Interviewer: This site on a CinA family protein from Clostridia sets an exposed strand edge beside helices bearing both greasy and acidic side chains. How does one small binder satisfy backbone hydrogen bonds, nonpolar packing and charge together?

The target is: MCGTLPCSKRKRGKHVTLEELCPLVIARARERHVTLGTAESLTGGMICSSLVGVSGASEVLLGGVCSYAESVKHRLLGVPQEIIDTVGVVSAPCASAMAEGARHALGCDVAVSATGVAGPGGGTMETPVGTVFLGIATPLQTCVEECHFEGDRRSVRRQSVEKALQMILQSI

The starting minibinder is: QTRRYVVPNFDREALPAALGLSDDDYPKARSLAILYARDHRLPRITPEEFLEVLSTAFGSDGFDRAYEVLERR

Folding the sequences together gives this model.
């Protein structure tokens, strides 16, 4: 009697980690001759820092802006003050403006942005803890994904970085 | 549940010039398009919808000039 269903029920075996995603992003960007940039808030620079950790990153990664304060989002990335004052920084328009702003300021081909509520505080009914907007700006279009991650502050920030890297891979 | 919003890029120089936009106004236009997509539950905004948003925000003269840029694409 076999008695088990291991292969037909088995999920893909392993979560693709930051350590696995980062080399893939850099390798594809180099292959495609695409330059990268970041605009980070809740992730605190972790997207940029993770990419820097890959040997050869300097050929394609132009840099990042860690726009943690609202004023820095406006001053450095050109996020419209009207958006900050109305719908706030945890929003699709803010994530879009951050990504476009980084693309312009850094002169990169593709820029990814992250803004959200990592917790444990700062959530609202509209944007509960774990709400993260991730933007990606390319020459052809800007996409924003609204995500709702579970887990603590560290986990929300890590999932945001992983999602941002996946979005870069999907776009280049 | 993940929601996704897509706004096409235009010629960053030609479209702002046709609309009389400053460097600050272009990001405002794109932010308004994202809000429009959210409010209408649109996963992607078309160039025509983007120009409709711009006409609402900046007036009909801007719309006509931007429409001419689209026709030359």
């Amino acid at each position: 009697m076999c008695g088990t269903l291991p292969c037909s029920k088995r999920k893909r075996g392993k979560h693709v980690t930051l350590e696995e995603l980062c080399p893939l992003v850099i390798a594809r960007a180099r292959e495609r001759h695409v330059t990268l940039g970041t605009a980070e808030s809740l992730t605190g620079g972790m997207i940029c820092s993770s990419l820097v950790g890959v040997s050869g990153a300097s050929e394609v990664l132009l840099g990042g802006v860690c726009s943690y304060a609202e004023s820095v989002k406006h001053r450095l990335l050109g996020v419209p003050q009207e958006i900050i004052d109305t719908v706030g920084v945890v929003s699709a328009p803010c994530a879009s403006a951050m990504a476009e702003g980084a693309r312009h300021a850094l002169g990169c081909d593709v820029a990814v942005s992250a803004t959200g509520v990592a917790g444990p505080g700062g959530g609202t009914m509209e944007t509960p803890v774990g709400t993260v907007f991730l933007g990606i700006a390319t020459p052809l279009q800007t996409c924003v994904e609204e995500c709702h991650f579970e887990g603590d502050r560290r986990s929300v920030r890590r999932q945001s970085v992983e999602k941002a890297l996946q979005m870069i891979l999907q776009s280049i | 549940q993940t929601r996704r919003y897509v706004v096409p890029n235009f010629d960053r120089e030609a479209l702002p010039a046709a609309l009389g936009l400053s460097d600050d106004d272009y990001p405002k236009a794109r932010s308004l398009a994202i809000l429009y997509a959210r409010d209408h539950r649109l996963p992607r905004i078309t160039p025509e919808e983007f120009l409709e948003v711009l006409s609402t925000a900046f007036g009909s003269d801007g719309f006509d000039r931007a429409y001419e840029v689209l026709e030359r694409r």

Designer: Its first strand pairs with the target's strand edge around T142 and V144, while its second helix lies against the target's P80, I83, P93 and E100. Every structure and binding outcome here comes from a prediction, not a measurement.

Interviewer: I only have budget for binder edits expected to improve binding. Does S to T at position 31 qualify?

Designer: It doesn't; predicted binding goes down. On the second helix, serine rests against the target's I83. Threonine also reaches P93, but the binder's R3 loses its salt bridge to the target's E146. Serine stays.

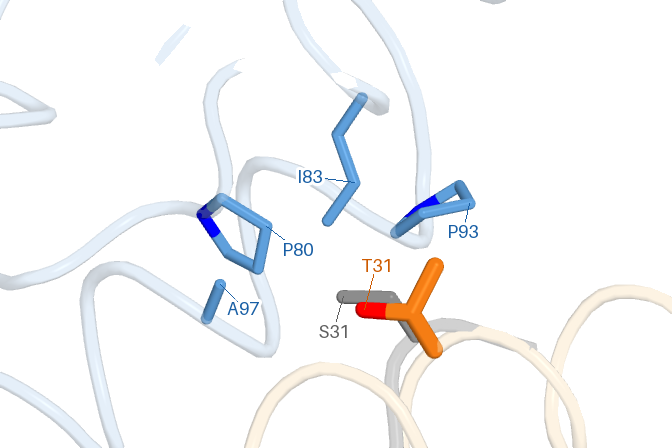
S to T at position 31, with the old side chain gray, the new one orange, and target residues P80, I83, P93 and A97 blue. In every panel, a dashed line is a polar contact in that particular model; the text counts only contacts that most of the models share.

Interviewer: Is L to R at position 35 likely to strengthen binding?

Designer: No, it is expected to weaken it greatly. This helix leucine touches the target's P93, and with arginine no reliable complex emerges. A charge presumably suits that nonpolar patch poorly.

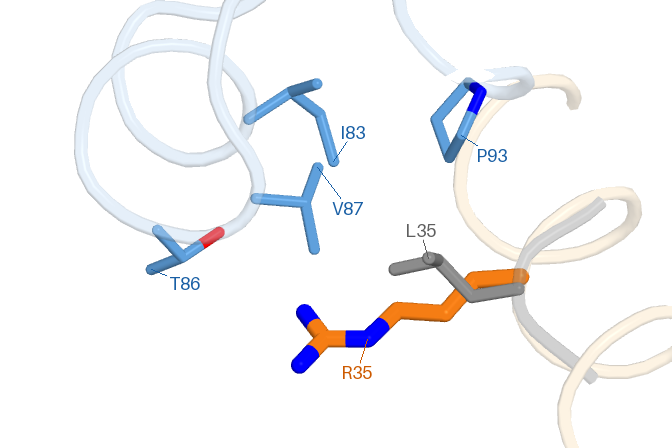
L to R at position 35, with target residues I83, V87 and P93.

Interviewer: Is V to S at position 7 worth synthesizing?

Designer: No, it is predicted to bind far worse. Valine's backbone hydrogen-bonds to the target's T142, whereas the serine variant has no dependable placement. Serine has the same backbone groups, so valine's preference for strands may be what matters.

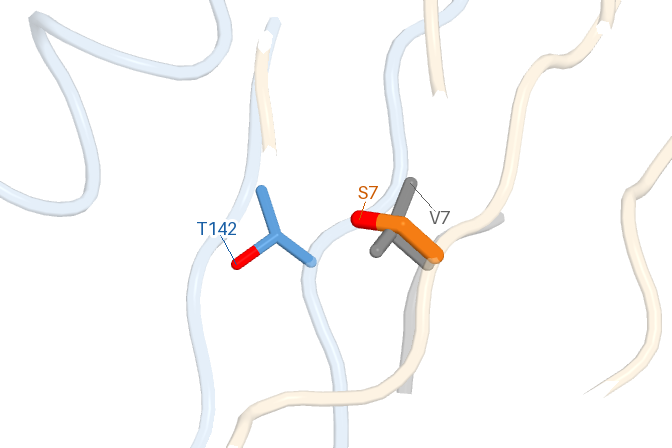
V to S at position 7, with target residue T142.

Interviewer: Does R to D at position 30 make the budget?

Designer: It doesn't; computed binding falls sharply. This helix arginine packs against the target's E100 and forms a salt bridge with it. Aspartate leaves the docking uncertain, plausibly because attraction becomes repulsion.

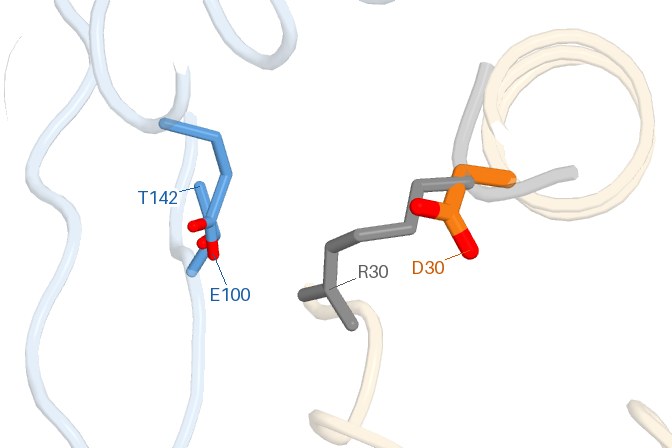
R to D at position 30, with target residues E100 and T142.

Interviewer: Is P to V at position 8 likely to help?

Designer: No, much weaker binding is expected. This strand proline only grazes the target's L140 and Q141, yet valine yields no convincing complex. Those contacts don't explain the loss; proline may hold the backbone in a useful shape.

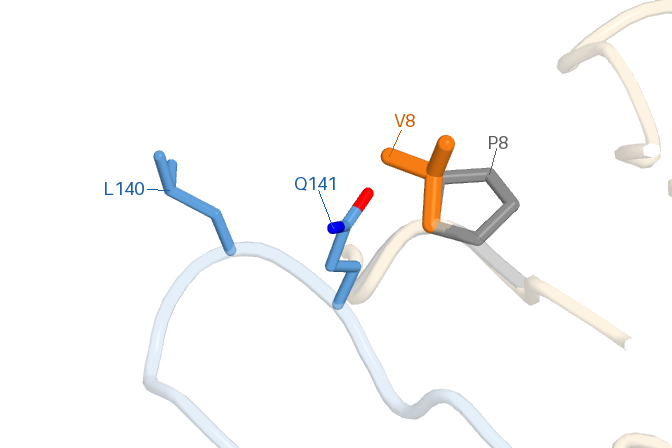
P to V at position 8, with target residues L140 and Q141.

Interviewer: Would N to K at position 9 be worth making?

Designer: No, its modelled binding is far worse. This loop asparagine hydrogen-bonds to the target's backbone at T138 and L140 and lies against L140 and Q141. With lysine the binding mode is unresolved, perhaps because a long, positive side chain fits badly near the target's R103.

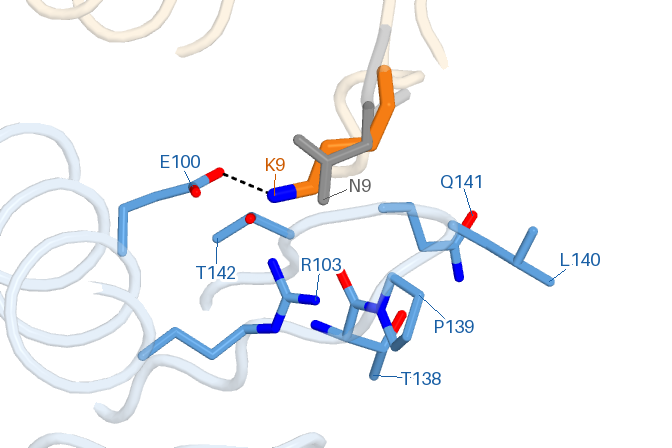
N to K at position 9, with target residues R103, T138, L140 and Q141.

Interviewer: Does N to D at position 9 qualify?

Designer: It qualifies; predicted binding goes up, and this becomes the current lead. Aspartate keeps the backbone bond and packing with the target's L140 but gives up T138 and Q141. The binder's R3 also loses its salt bridge, its P27 eases off the target's P80, and its R12 comes near the target's like-charged R103. These changes don't explain the gain, though a negative charge might offset the nearby positive ones.

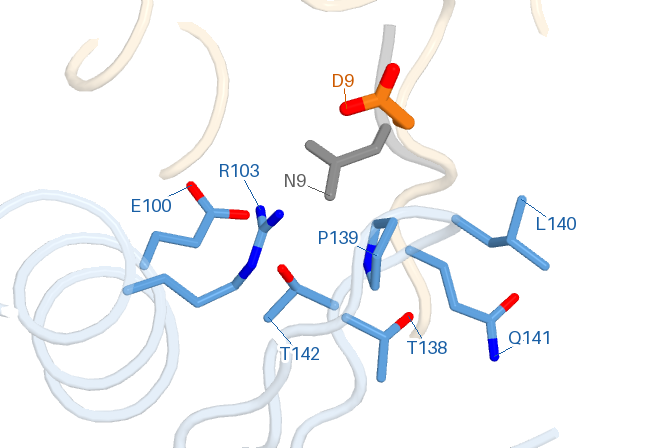
N to D at position 9, with target residues R103, T138, L140 and Q141.

Interviewer: With D9 carried forward, is R to Y at position 30 likely to strengthen binding?

Designer: No, it is predicted to weaken it severely. Tyrosine touches the target's E100 and T142 but cannot form arginine's salt bridge. The binder's K28 also loses its bridge to the target's E82, and S31 its contact with the target's I83.

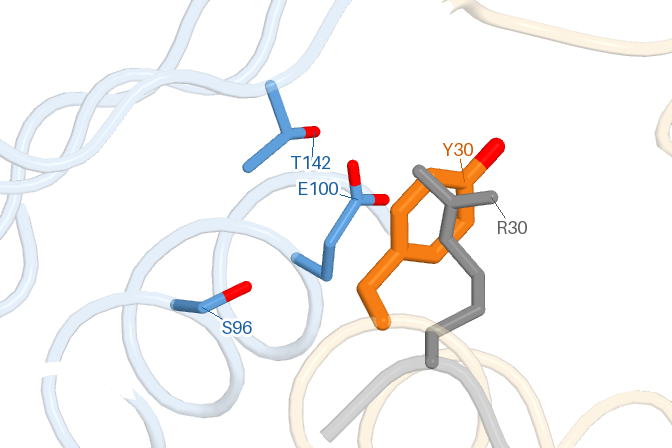
R to Y at position 30, with target residues S96, E100 and T142.

Interviewer: Is S to T at position 31 worth making on the current lead?

Designer: No, predicted binding is far worse in this round. Serine now nestles against the target's P80 and I83, and threonine gives no trustworthy arrangement. There may be too little room for another methyl group.

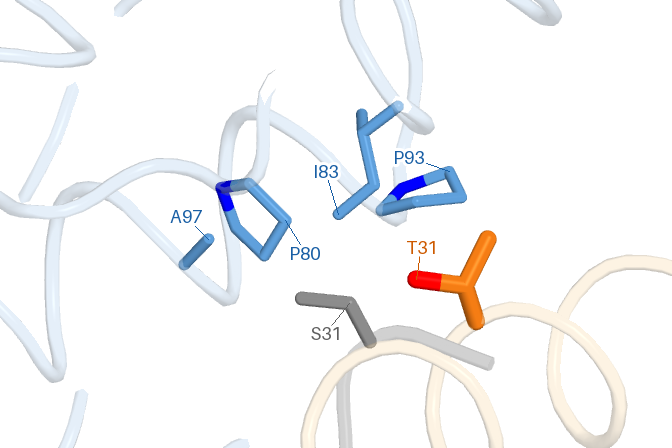
S to T at position 31, with target residues P80, I83 and P93.

Interviewer: Does R to G at position 4 earn a place in the budget?

Designer: It doesn't; modelled binding drops steeply. Arginine lies against the target's E145, and with glycine the binder cannot be placed reliably. Glycine removes that side chain and probably loosens the strand.

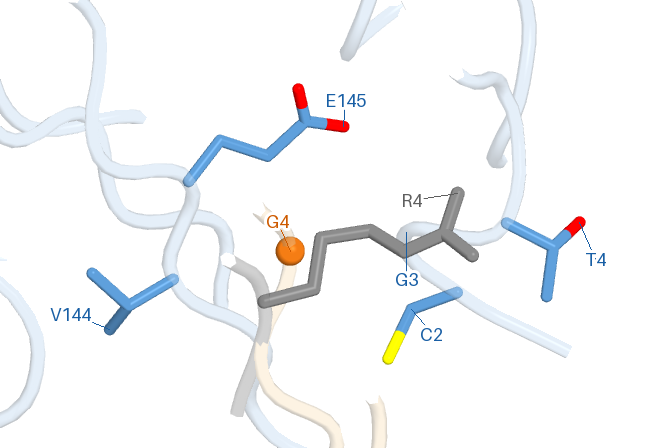
R to G at position 4, with target residues C2, V144 and E145.

Interviewer: Is S to V at position 31 likely to help?

Designer: No, it is expected to weaken binding greatly. Serine's fit against the target's P80 and I83 gives way to an uncertain complex. Valine branches like threonine, suggesting that shape matters more here than greasiness.

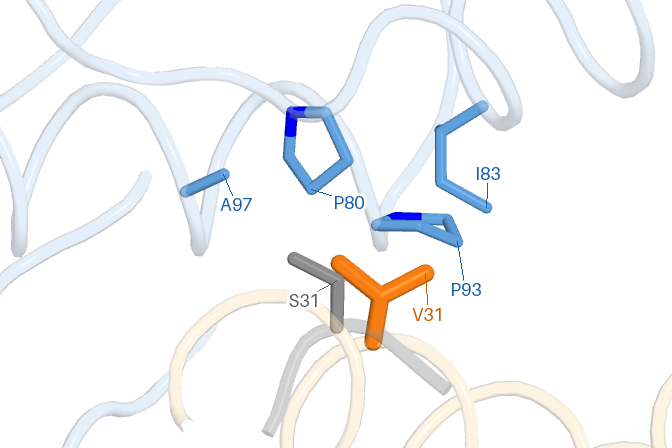
S to V at position 31, with target residues P80, I83 and P93.

Interviewer: Is Q to W at position 1 worth synthesizing?

Designer: No, it is predicted to bind worse. The terminal glutamine only brushes the target's E146 and H148. Tryptophan packs against both, and the binder's K28 gains packing with the target's E82, so the contacts don't account for the decline.

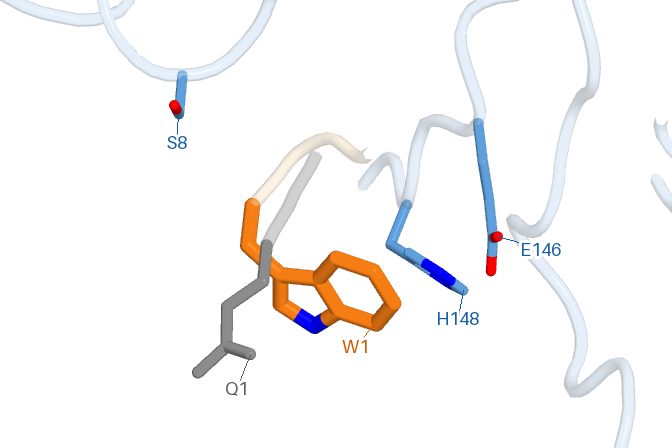
Q to W at position 1, with target residues E146 and H148.

Interviewer: Does R to M at position 30 qualify?

Designer: It doesn't; predicted binding goes far down. Methionine merely skims the target's S96, E100 and T142, and the salt bridge is gone. A long, flexible side chain apparently cannot stand in for arginine's charged tip.

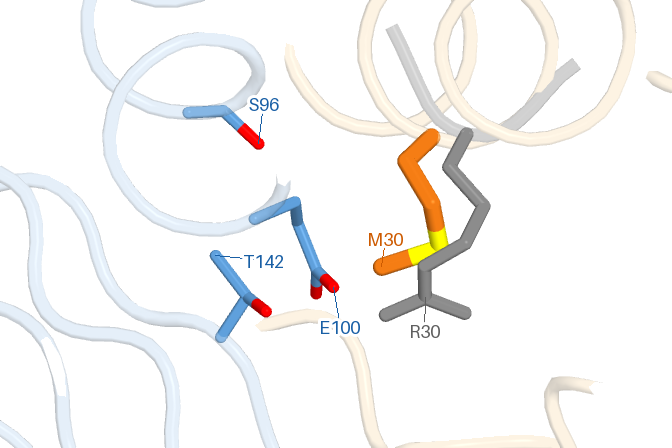
R to M at position 30, with target residues S96, E100 and T142.

Interviewer: Is R to K at position 4 likely to strengthen binding?

Designer: No, computed binding weakens, though less than with glycine. Both arginine and lysine are positive and touch the target's E145, so the contacts leave this unexplained. Arginine's broader tip may fit better.

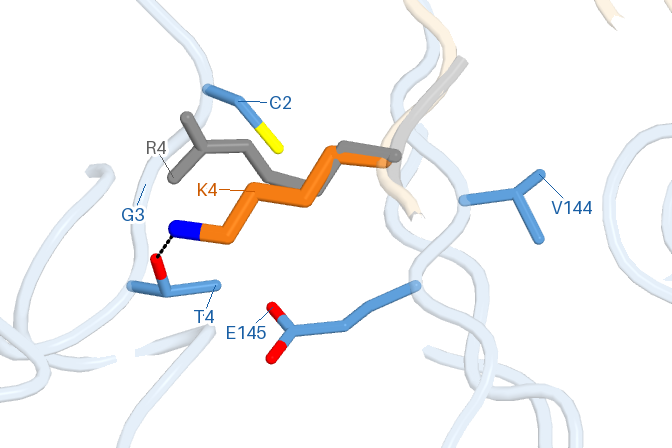
R to K at position 4, with target residues C2, V144 and E145.

Interviewer: Would P to R at position 27 be worth making?

Designer: Yes, likely worth it: predicted binding is far better, and this becomes the current lead. Proline, early in the second helix, hardly reaches the target's P80. Arginine hydrogen-bonds to the target's backbone at L77, plausibly adding an anchor for the helix.

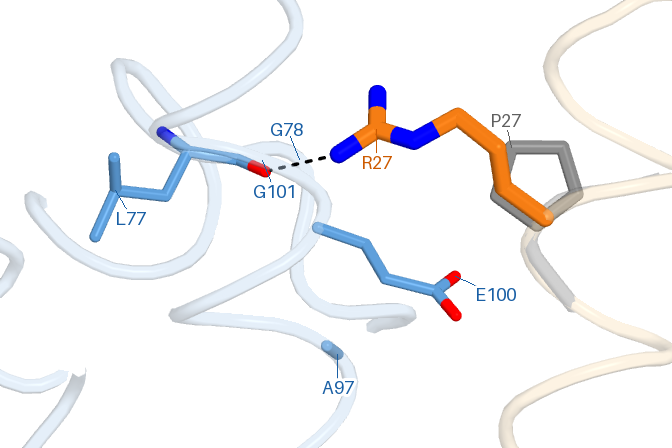
P to R at position 27, with target residues L77, G78 and E100.

Interviewer: With D9 and R27 in place, does Y to M at position 26 qualify?

Designer: It doesn't; computed binding falls heavily. Neither residue makes a lasting target contact. The binder's R27 gains packing with the target's E100, while its S31 loses the target's P80, so tyrosine may help position the helix from within the binder.

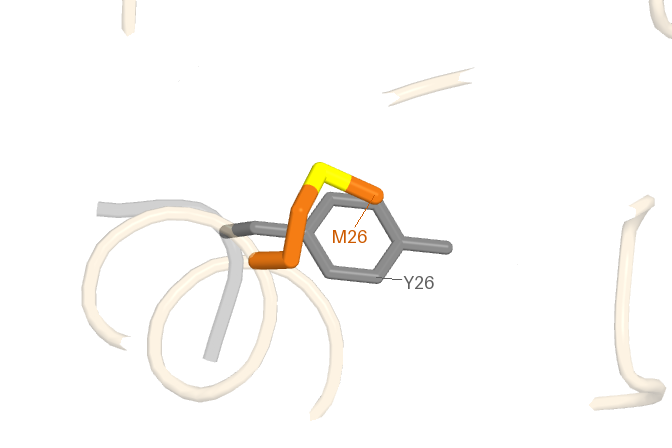
Y to M at position 26, with no target residue close enough to draw.

Interviewer: Which design is best overall?

Designer: The one combining N to D at position 9 with P to R at position 27. Its interface is confidently modelled, and it is predicted to bind far better than the start.

Its sequence is: QTRRYVVPDFDREALPAALGLSDDDYRKARSLAILYARDHRLPRITPEEFLEVLSTAFGSDGFDRAYEVLERR

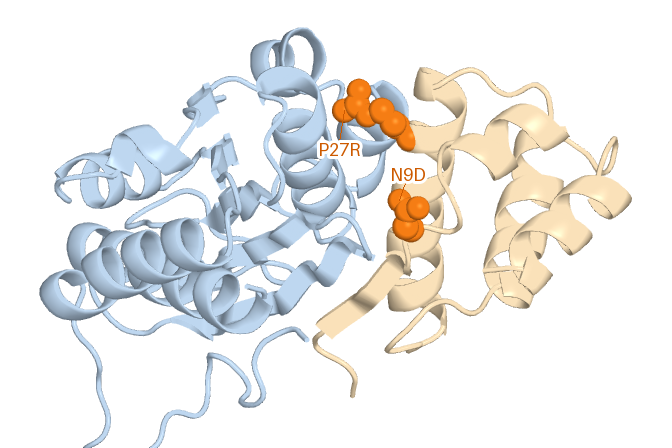
The final complex, with the target pale blue, the binder pale orange, and the changed side chains D9 and R27 as orange spheres.

Interviewer: What does this target want from a binder?

Designer: The predictions favor an extended segment whose positions 3, 5, 7 and 9 pair with the target's backbone at E146, V144, T142 and L140. Along it, they prefer arginine at 4, which ends up salt-bridged to the target's E145, valine at 7, proline at 8 and aspartate at 9.

On the helix, they favor positive side chains: R27 reaching the target's L77 backbone, R30 pairing with its E100, and the untested K28 with its E82. Beside these, a small S31 and nonpolar L35, along with the untested I34, cover the target's patch around I83 and P93.

They disfavor branching at 31, positive charge at 9 or 35, and neutral or acidic replacements at 30. They also favor keeping the binder's P8 and Y26, which seem to matter despite having little or no contact with the target.